# Minibinder mutations against a Lactobacillus acetotolerans S-layer protein

The target is the S-layer protein C-terminal domain-containing protein from Lactobacillus acetotolerans.

Target sequence: MKANNFTKVAYPDLANSELSPNAKQDSNKAFTVKALKHNAYLYNQEGKRANKVILNLNSKVKTYGTKTINGRKFYVADNNYYIAAGNIDATKRKLTHNAYVYSQYGNRLGRKVVKQYQVVGTYGDPVGIHGKSYYIIGSGRYLKRANFETR

Starting binder: MEDVYWQFLIEVKGKDYFLKIYENPEGMLIAEGYTYKEGKEKDLLYKKSASKKEESMMSIVEEFISFLEKLNQ

Predicted structure:
């Protein structure tokens, strides 16, 4: 049983040949701590997955600004890793239907309803829970993707 | 100072594990590895501290994966 939909992929070269034995943390660089709101892959400078590890939501990581790679916005992390910005920053989306709020397990959270036409922040790509697709809107709070569609 | 921590869900040989790495005020990285079951970290099975002068977060992740590979031989 898996709570999150991360899949195993073939690794690129994990030994980053551009990093020397001195590629330790740069402790003098200004940073901002950010919380992940969605599970995230670690990307390299070319915008490709650097390894098969998944950085879990609720991580709090040092970030060193943002960068656009191949049209995608990333936060710059330690050790020349990059994290897709949508996993940290909300994307505003407008509901087309009333929506129940669900837990990370797909259980309805009581009678909570977000009204049609409200704008909510979502984080990252939709996640699958028991065959249905959801957007994450906050800690333990999910809305079905179908309620943002025109039908 | 803001708490800084990285959390990793790691699969080795069909089993799930959870690794949490903290950075303490002295600049040490503290790693704790757990079995992971039904969306929760369960049993602590790995603990390590390392100076940031000597190791990066990802080198600690690689060491944990190596530990898990040996554990599951």
């Amino acid at each position: 049983m898996k709570a999150n939909n991360f899949t195993k992929v073939a690794y690129p070269d994990l030994a980053n040949s551009e990093l020397s034995p001195n590629a330790k943390q740069d402790s003098n660089k200004a940073f901002t701590v950010k919380a992940l709101k969605h599970n995230a892959y670690l990307y390299n400078q070319e915008g490709k997955r650097a390894n098969k590890v998944i950085l879990n939501l609720n991580s709090k990581v040092k970030t060193y600004g943002t960068k656009t790679i191949n049209g995608r916005k990333f936060y710059v992390a330690d050790n020349n890793y990059y994290i897709a910005a949508g996993n940290i920053d909300a994307t505003k989306r407008k509901l087309t239907h009333n929506a129940y709020v669900y837990s990370q397990y797909g259980n309805r959270l009581g009678r909570k309803v977000v009204k049609q036409y409200q704008v909510v922040g979502t984080y990252g790509d939709p996640v699958g829970i028991h065959g249905k697709s959801y957007y994450i809107i906050g800690s333990g709070r999910y809305l079905k993707r179908a309620n943002f569609e025109t039908r | 100072m803001e708490d800084v921590y990285w959390q990793f869900l790691i699969e080795v040989k069909g089993k799930d594990y959870f690794l949490k790495i903290y950075e303490n005020p002295e600049g040490m990285l503290i790693a704790e590895g757990y079995t992971y079951k039904e969306g929760k970290e369960k049993d602590l099975l790995y603990k390590k501290s390392a100076s940031k002068k000597e190791e990066s977060m990802m080198s600690i992740v690689e060491e944990f994966i190596s530990f898990l590979e040996k554990l599951n031989q």

All structures and binding effects here were predicted by computation, and none was measured experimentally.

## Round 1: D3Q, W6F, E54L

With D3Q, W6F and E54L, computed binding went down sharply. Binder Trp6 had rested against target Leu55 and Val61, while binder Asp3 and Glu54 had made little or no contact. The variant could not be placed reliably, so the cause was unclear. The starting design remained the reference, the best so far.

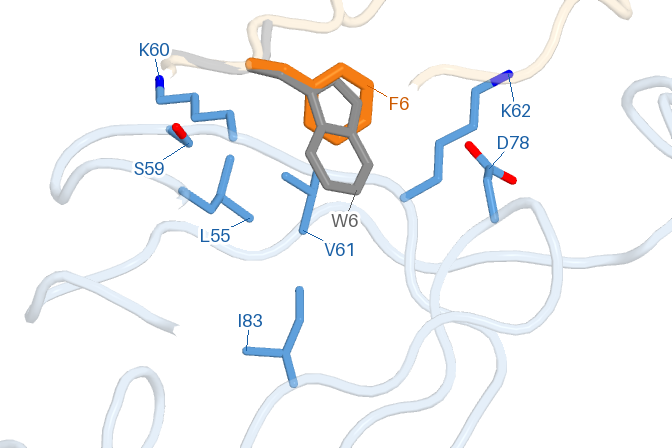
W6F overlaid on the earlier pose near target Leu55 and Val61, with the old side chain gray, the new one orange and target residues blue. These views use one predicted model apiece and draw its polar contacts as dashes; the text goes by what most predictions agree on, which may be fewer bonds.

## Round 2: L9N, E62D

L9N and E62D gave a better predicted binder, which became the reference. In the binder's first strand, Leu9 had only grazed target Ile54 and Asn56, whereas Asn9 hydrogen-bonded to Asn56. Pairing amides plausibly helped, though the effect was not separated from that of binder Asp62, which had no stable target contact.

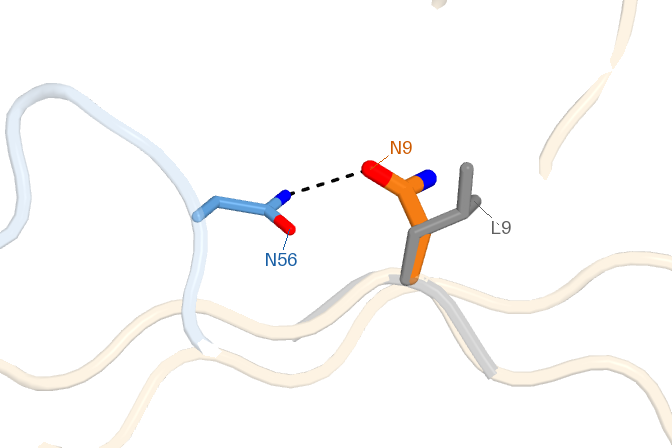
L9N beside target Asn56, with the old binder overlaid on the new pose.

## Round 3: F67I

F67I raised predicted affinity and was kept. Neither side chain at this binder helix position engaged the target. However, the binder resettled: its Asn9 formed a backbone hydrogen bond with target Ile54, and its Lys52 a salt bridge with target Asp78. The benefit was probably indirect, perhaps through altered packing within the binder.

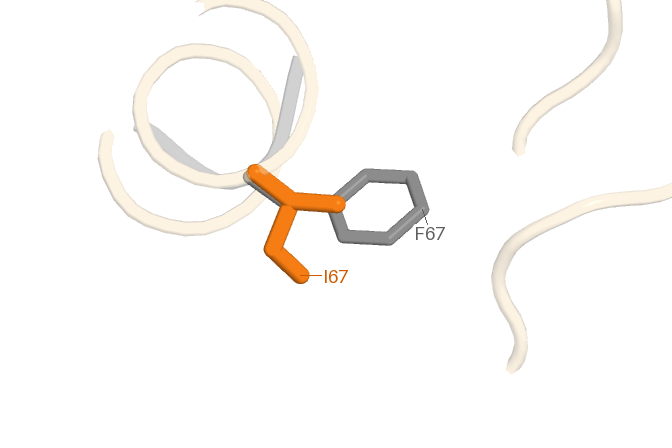
F67I, with no target residue close enough to show.

## Round 4: W6N, F8A, S56T

The modelled interface improved with W6N, F8A and S56T, and all were carried forward. Binder Asn6 lay against target Ser59, giving up tryptophan's contacts with Leu55 and Val61. Binder Ala8 kept phenylalanine's contact with target Leu55 but not Val53, and binder Thr56 reached target Asp78.

Binder Glu11 also gained backbone pairing with target Lys52. Smaller side chains may have let the strands fit together better, but this round could not apportion the credit.

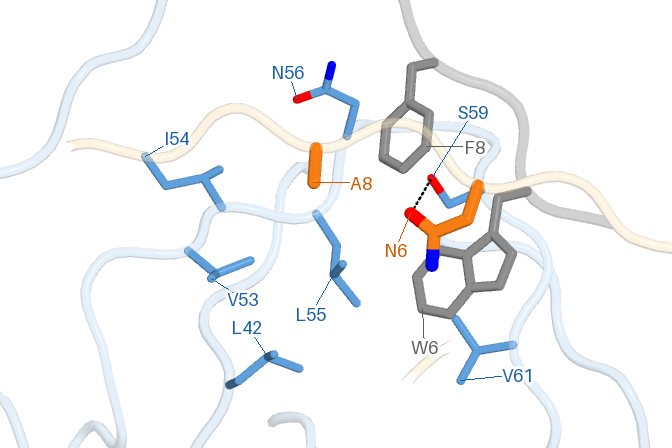
W6N and F8A near target Val53, Leu55, Ser59 and Val61.

## Round 5: M1H, K52V

The variant with M1H and K52V was expected to be a stronger binder and became the reference. Binder position 1 stayed out of contact, and Val52 only brushed target Ser27 and Lys62. Elsewhere, binder Val4 settled against target Val33 and Lys62, and binder Tyr5 hydrogen-bonded to the backbone of target Asn58, although Glu11's pairing was lost. Removing a positive charge near target Lys62 may have contributed.

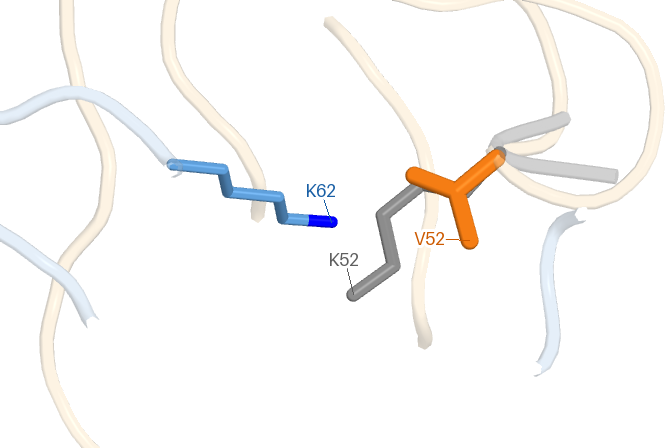
K52V beside target Lys62.

## Round 6: Q7E, E55K

Q7E and E55K left predicted affinity about the same, so the reference stood. Like glutamine, binder Glu7 bonded to target Asn56 and Ser59 through its backbone, which any similar residue could offer. Binder Lys55 lost glutamate's faint contacts around target Leu19. Binder Thr56 gained a hydrogen bond to target Asp78, while binder Tyr5 lost its bond to target Asn58.

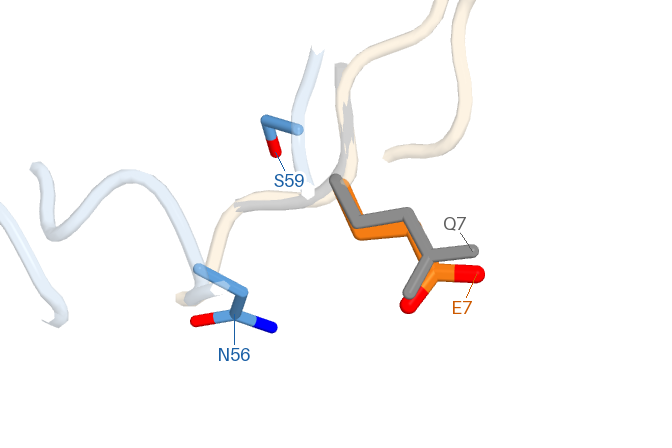
Q7E beside target Asn56 and Ser59.

## Round 7: D3L

Computed binding hardly moved with D3L, and it was not adopted. Aspartate and leucine at this binder loop position only skimmed target Val33 and Lys60, apparently too lightly for charge or hydrophobicity to matter.

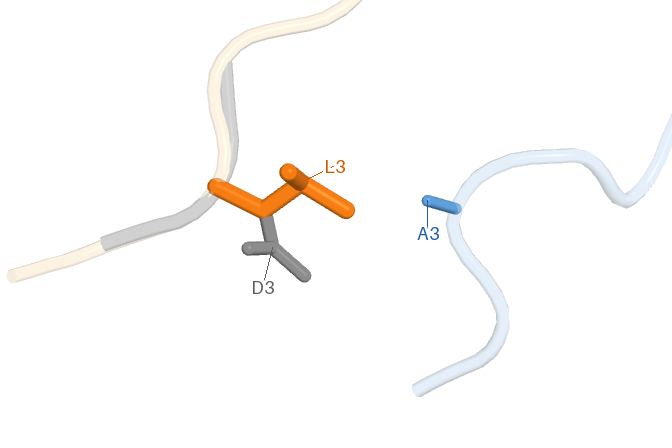
D3L near target Ala3.

## Round 8: N9Q, E54P, E55S

N9Q, E54P and E55S made a far poorer predicted binder and were discarded. Binder Gln9 preserved the bonds to target Ile54 and Asn56. The loop, however, moved: binder positions 54 and 55 left the area of target Leu19 and Ser20, with Pro54 meeting target Val33 and Ser55 meeting target Lys62. Binder Val4 lost those same partners, suggesting that the loop, perhaps constrained by proline, had displaced it.

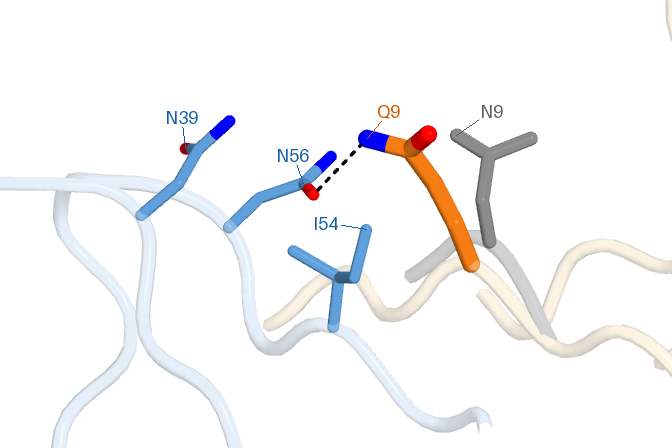
N9Q near target Asn39, Ile54 and Asn56.

## Round 9: E2D

E2D made no real difference to the modelled interface, and the reference stayed. Binder Glu2 had leaned on target Val33, and the shorter aspartate lost that contact, which therefore seemed dispensable.

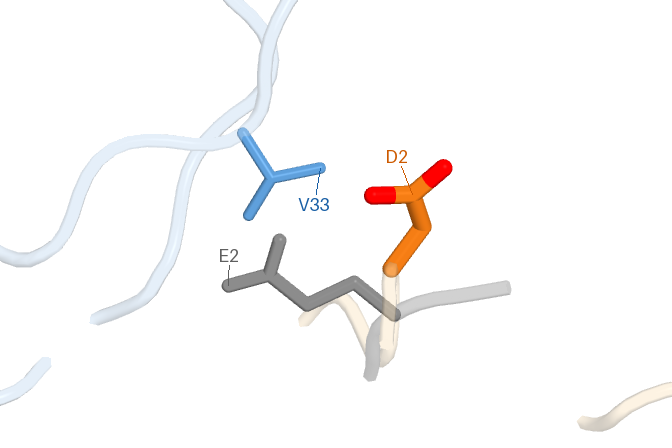
E2D beside target Val33.

## Round 10: F18L, E63D

Predicted affinity was essentially unchanged by F18L and E63D, and neither was retained. Binder position 18 stayed at the fringe of target Asn56, and binder position 63 had no lasting contact before or after. Both appeared to tolerate a smaller residue of similar character.

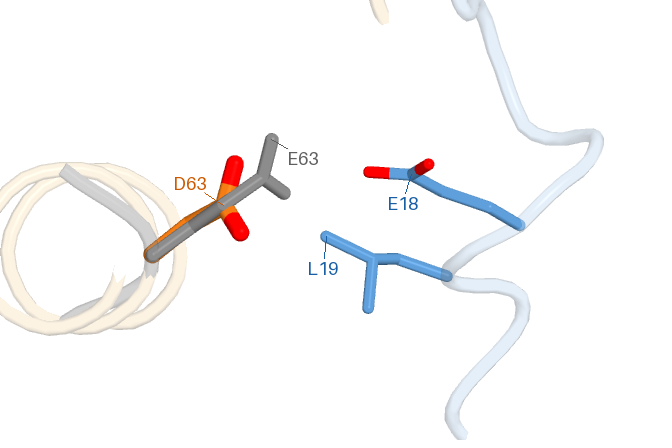
E63D near target Glu18 and Leu19.

## Round 11: V4A, Q7E, S59A

The modelled interface deteriorated with V4A, Q7E and S59A, so they were dropped. Binder Ala4 still touched target Lys62 but no longer reached Val33, and binder Asn6 lost the hydrogen bond it made to target Ser59 in the reference. Contacts at binder positions 7 and 59 were unchanged, making the loss of valine's branched side chain the likeliest cause, though not an isolated one.

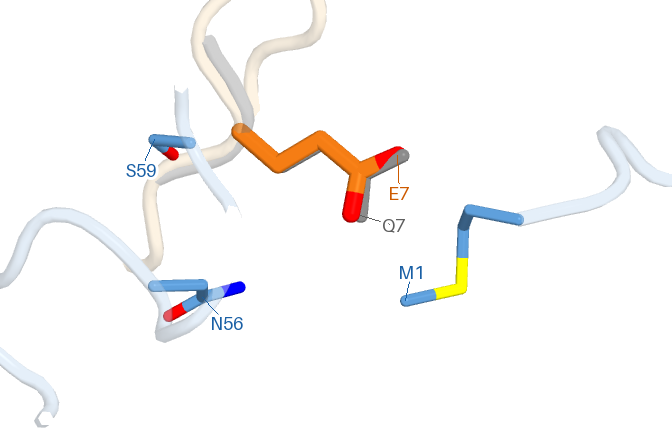
Q7E near target Met1, Asn56 and Ser59.

## Round 12: A8Y

A8Y lowered predicted affinity and was rejected. Binder Tyr8 added a contact with target Val53 to the one with Leu55, but there were losses elsewhere: binder Val4 left target Val33, binder Asn6 lost its bond to target Ser59, and binder Ile65 left target Asn51. A large ring here seemed to gain local packing at the expense of the overall fit.

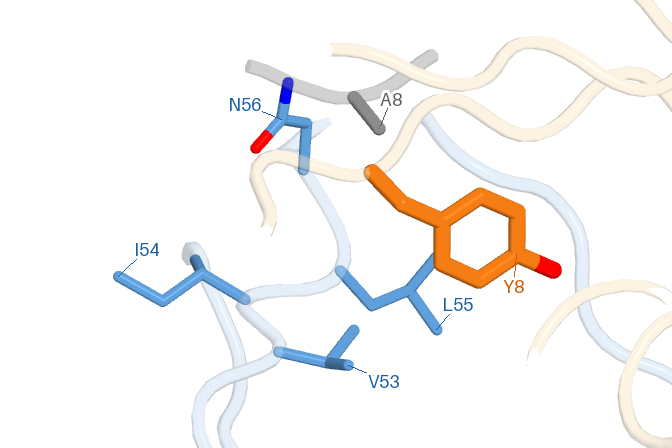
A8Y near target Val53, Ile54, Leu55 and Asn56.

## Round 13: V4D, N6Y, N9R

Computed binding fell steeply with V4D, N6Y and N9R, and the reference held. Binder Asp4 made only glancing contacts, a charged group being a poor match for target Val33. Binder Tyr6 traded the bond to target Ser59 for packing against Leu55 and Val61. Binder Arg9 kept its backbone pairing but lost the bond to target Asn56. Binder Tyr5 also let go of target Asn58 and Ser59, so the damage may have been shared along the strand.

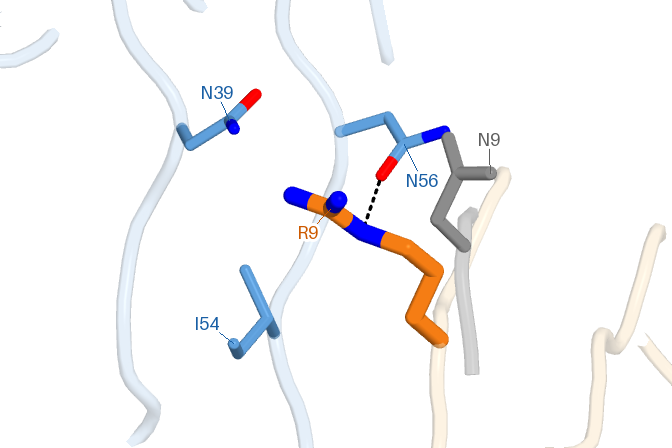
N9R near target Asn39, Ile54 and Asn56.

## Round 14: E55V, S59E

The design carrying E55V and S59E was expected to be a weaker binder and was set aside. Both sites had been marginal, but now binder Val55 pressed against target Leu19 and binder Glu59 formed a salt bridge with target Lys24. These attractive pairings did not explain the result. Binder Asn6 did lose its bond to target Ser59, possibly because the binder was drawn out of position.

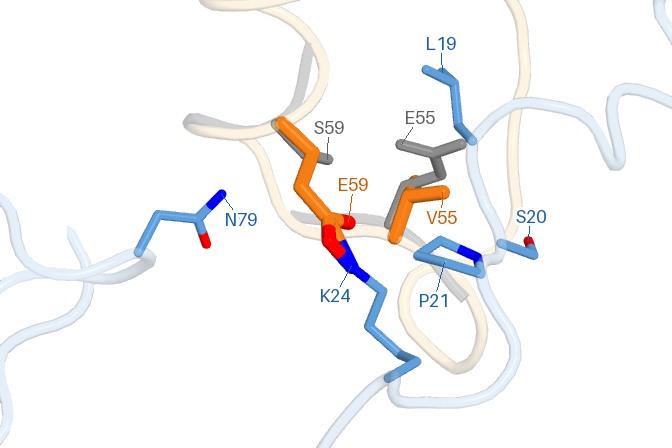
E55V and S59E near target Leu19, Lys24 and Asn79.

## Round 15: Q7E, N9L, E55K

With Q7E, N9L and E55K, computed binding stayed roughly level, and the reference was unchanged. Binder Leu9 kept the backbone pairing with target Ile54 but could not offer a side-chain hydrogen bond to Asn56. Binder Glu7 supplied one instead, which may have compensated. Binder Lys55 again had no stable partner.

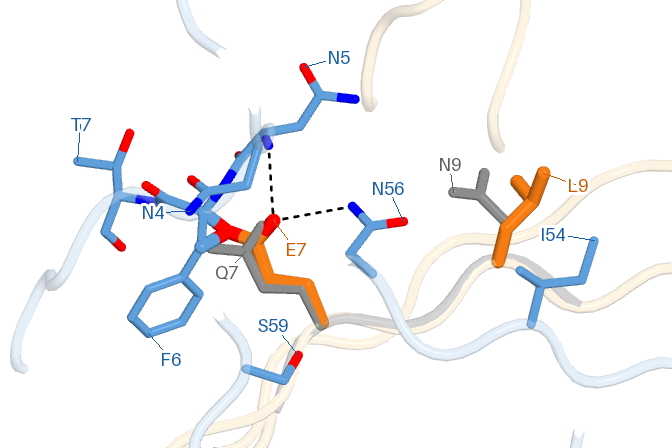
Q7E and N9L near target Ile54, Asn56 and Ser59.

## Round 16: N9L, D62Y

N9L with D62Y produced a much poorer predicted binder, which was not kept. No trustworthy bound structure emerged. In the reference, binder Asp62 lay against target Tyr81 and hydrogen-bonded to it, and a bulky tyrosine might not fit there. Leu9 had been tolerated in round 15, which cast suspicion on D62Y, but this time Glu7 was absent, so either mutation could have contributed.

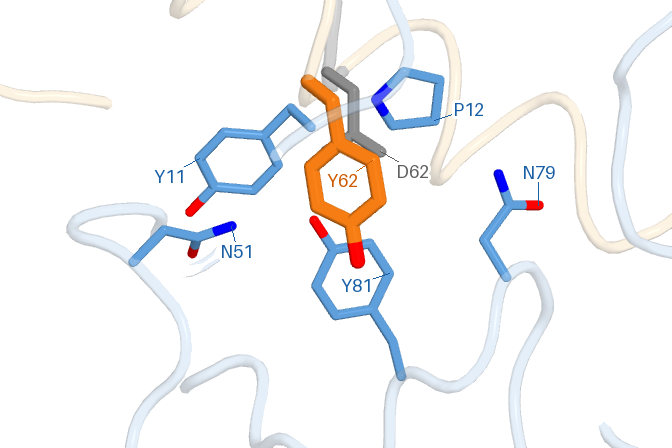
D62Y overlaid on the earlier pose near target Asn51, Asn79 and Tyr81.

## Round 17: N6W

Predicted affinity was lower with N6W, so asparagine stayed. Binder Trp6 covered target Leu55 and Val61 and hydrogen-bonded to the backbone of Lys60, but gave up the bond to Ser59. Binder Tyr5 also lost contact with target Ser59, and binder Ile65 with target Val53. As with A8Y, added bulk appeared to disturb the wider fit.

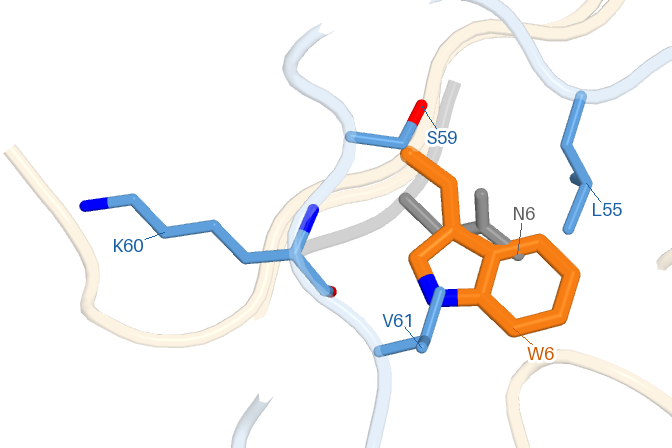
N6W near target Leu55, Ser59, Lys60 and Val61.

## Round 18: L45I, E55K

L45I and E55K brought no appreciable change in computed binding and were not adopted. Binder position 45 remained out of contact. Binder Lys55 formed a salt bridge with target Glu18, while binder Thr56 and Met58 exchanged contacts with target Asn79 for bonds to Asp78, apparently an even trade.

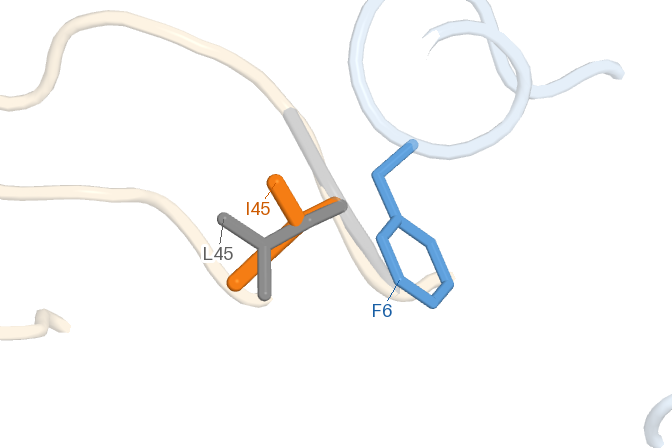
L45I near target Phe6.

## The final design

The best design came from round 5 and was a far better predicted binder than the start, with a confidently modelled interface. It carried M1H, W6N, F8A, L9N, K52V, S56T, E62D and F67I.

Final binder: HEDVYNQANIEVKGKDYFLKIYENPEGMLIAEGYTYKEGKEKDLLYKKSASVKEETMMSIVDEFISILEKLNQ

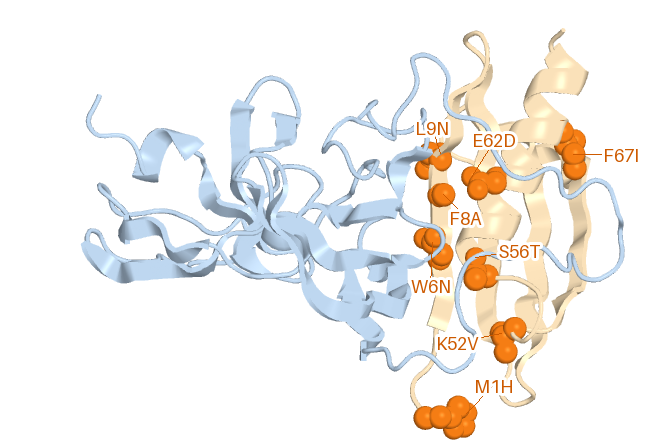
The final complex, with the target pale blue, the binder pale orange and the changed side chains as orange spheres.

## What this target wants

The predictions favor a binder strand whose backbone, at positions 5, 7 and 9, pairs with target Lys60, Asn56 and Ile54. Along that strand, they favor valine at position 4 against target Val33 and Lys62, a small polar Asn6 by target Ser59, a compact Ala8 by target Leu55, and a hydrogen-bond partner for target Asn56, such as Asn9. Binder Tyr5 and Ile10, and the salt bridge from binder Glu23 to target Lys62, were part of the interface but were never varied.

The binder's helix and preceding loop supplied the rest: Thr56 and Met58 around target Asp78 and Asn79, a short acidic Asp62 at target Tyr81, and a hydrophobic Ile65 by target Val53. Away from the interface, isoleucine was favored over phenylalanine at binder position 67.

The clearest thing to avoid is a large aromatic at binder position 6 or 8. Shrinking or charging position 4, proline at 54 and tyrosine at 62 are also suspect, though each was tested only in combination. Designs with new peripheral salt bridges showed no predicted gain, so the models favor protecting the fit of the paired strand over adding contacts at the edges.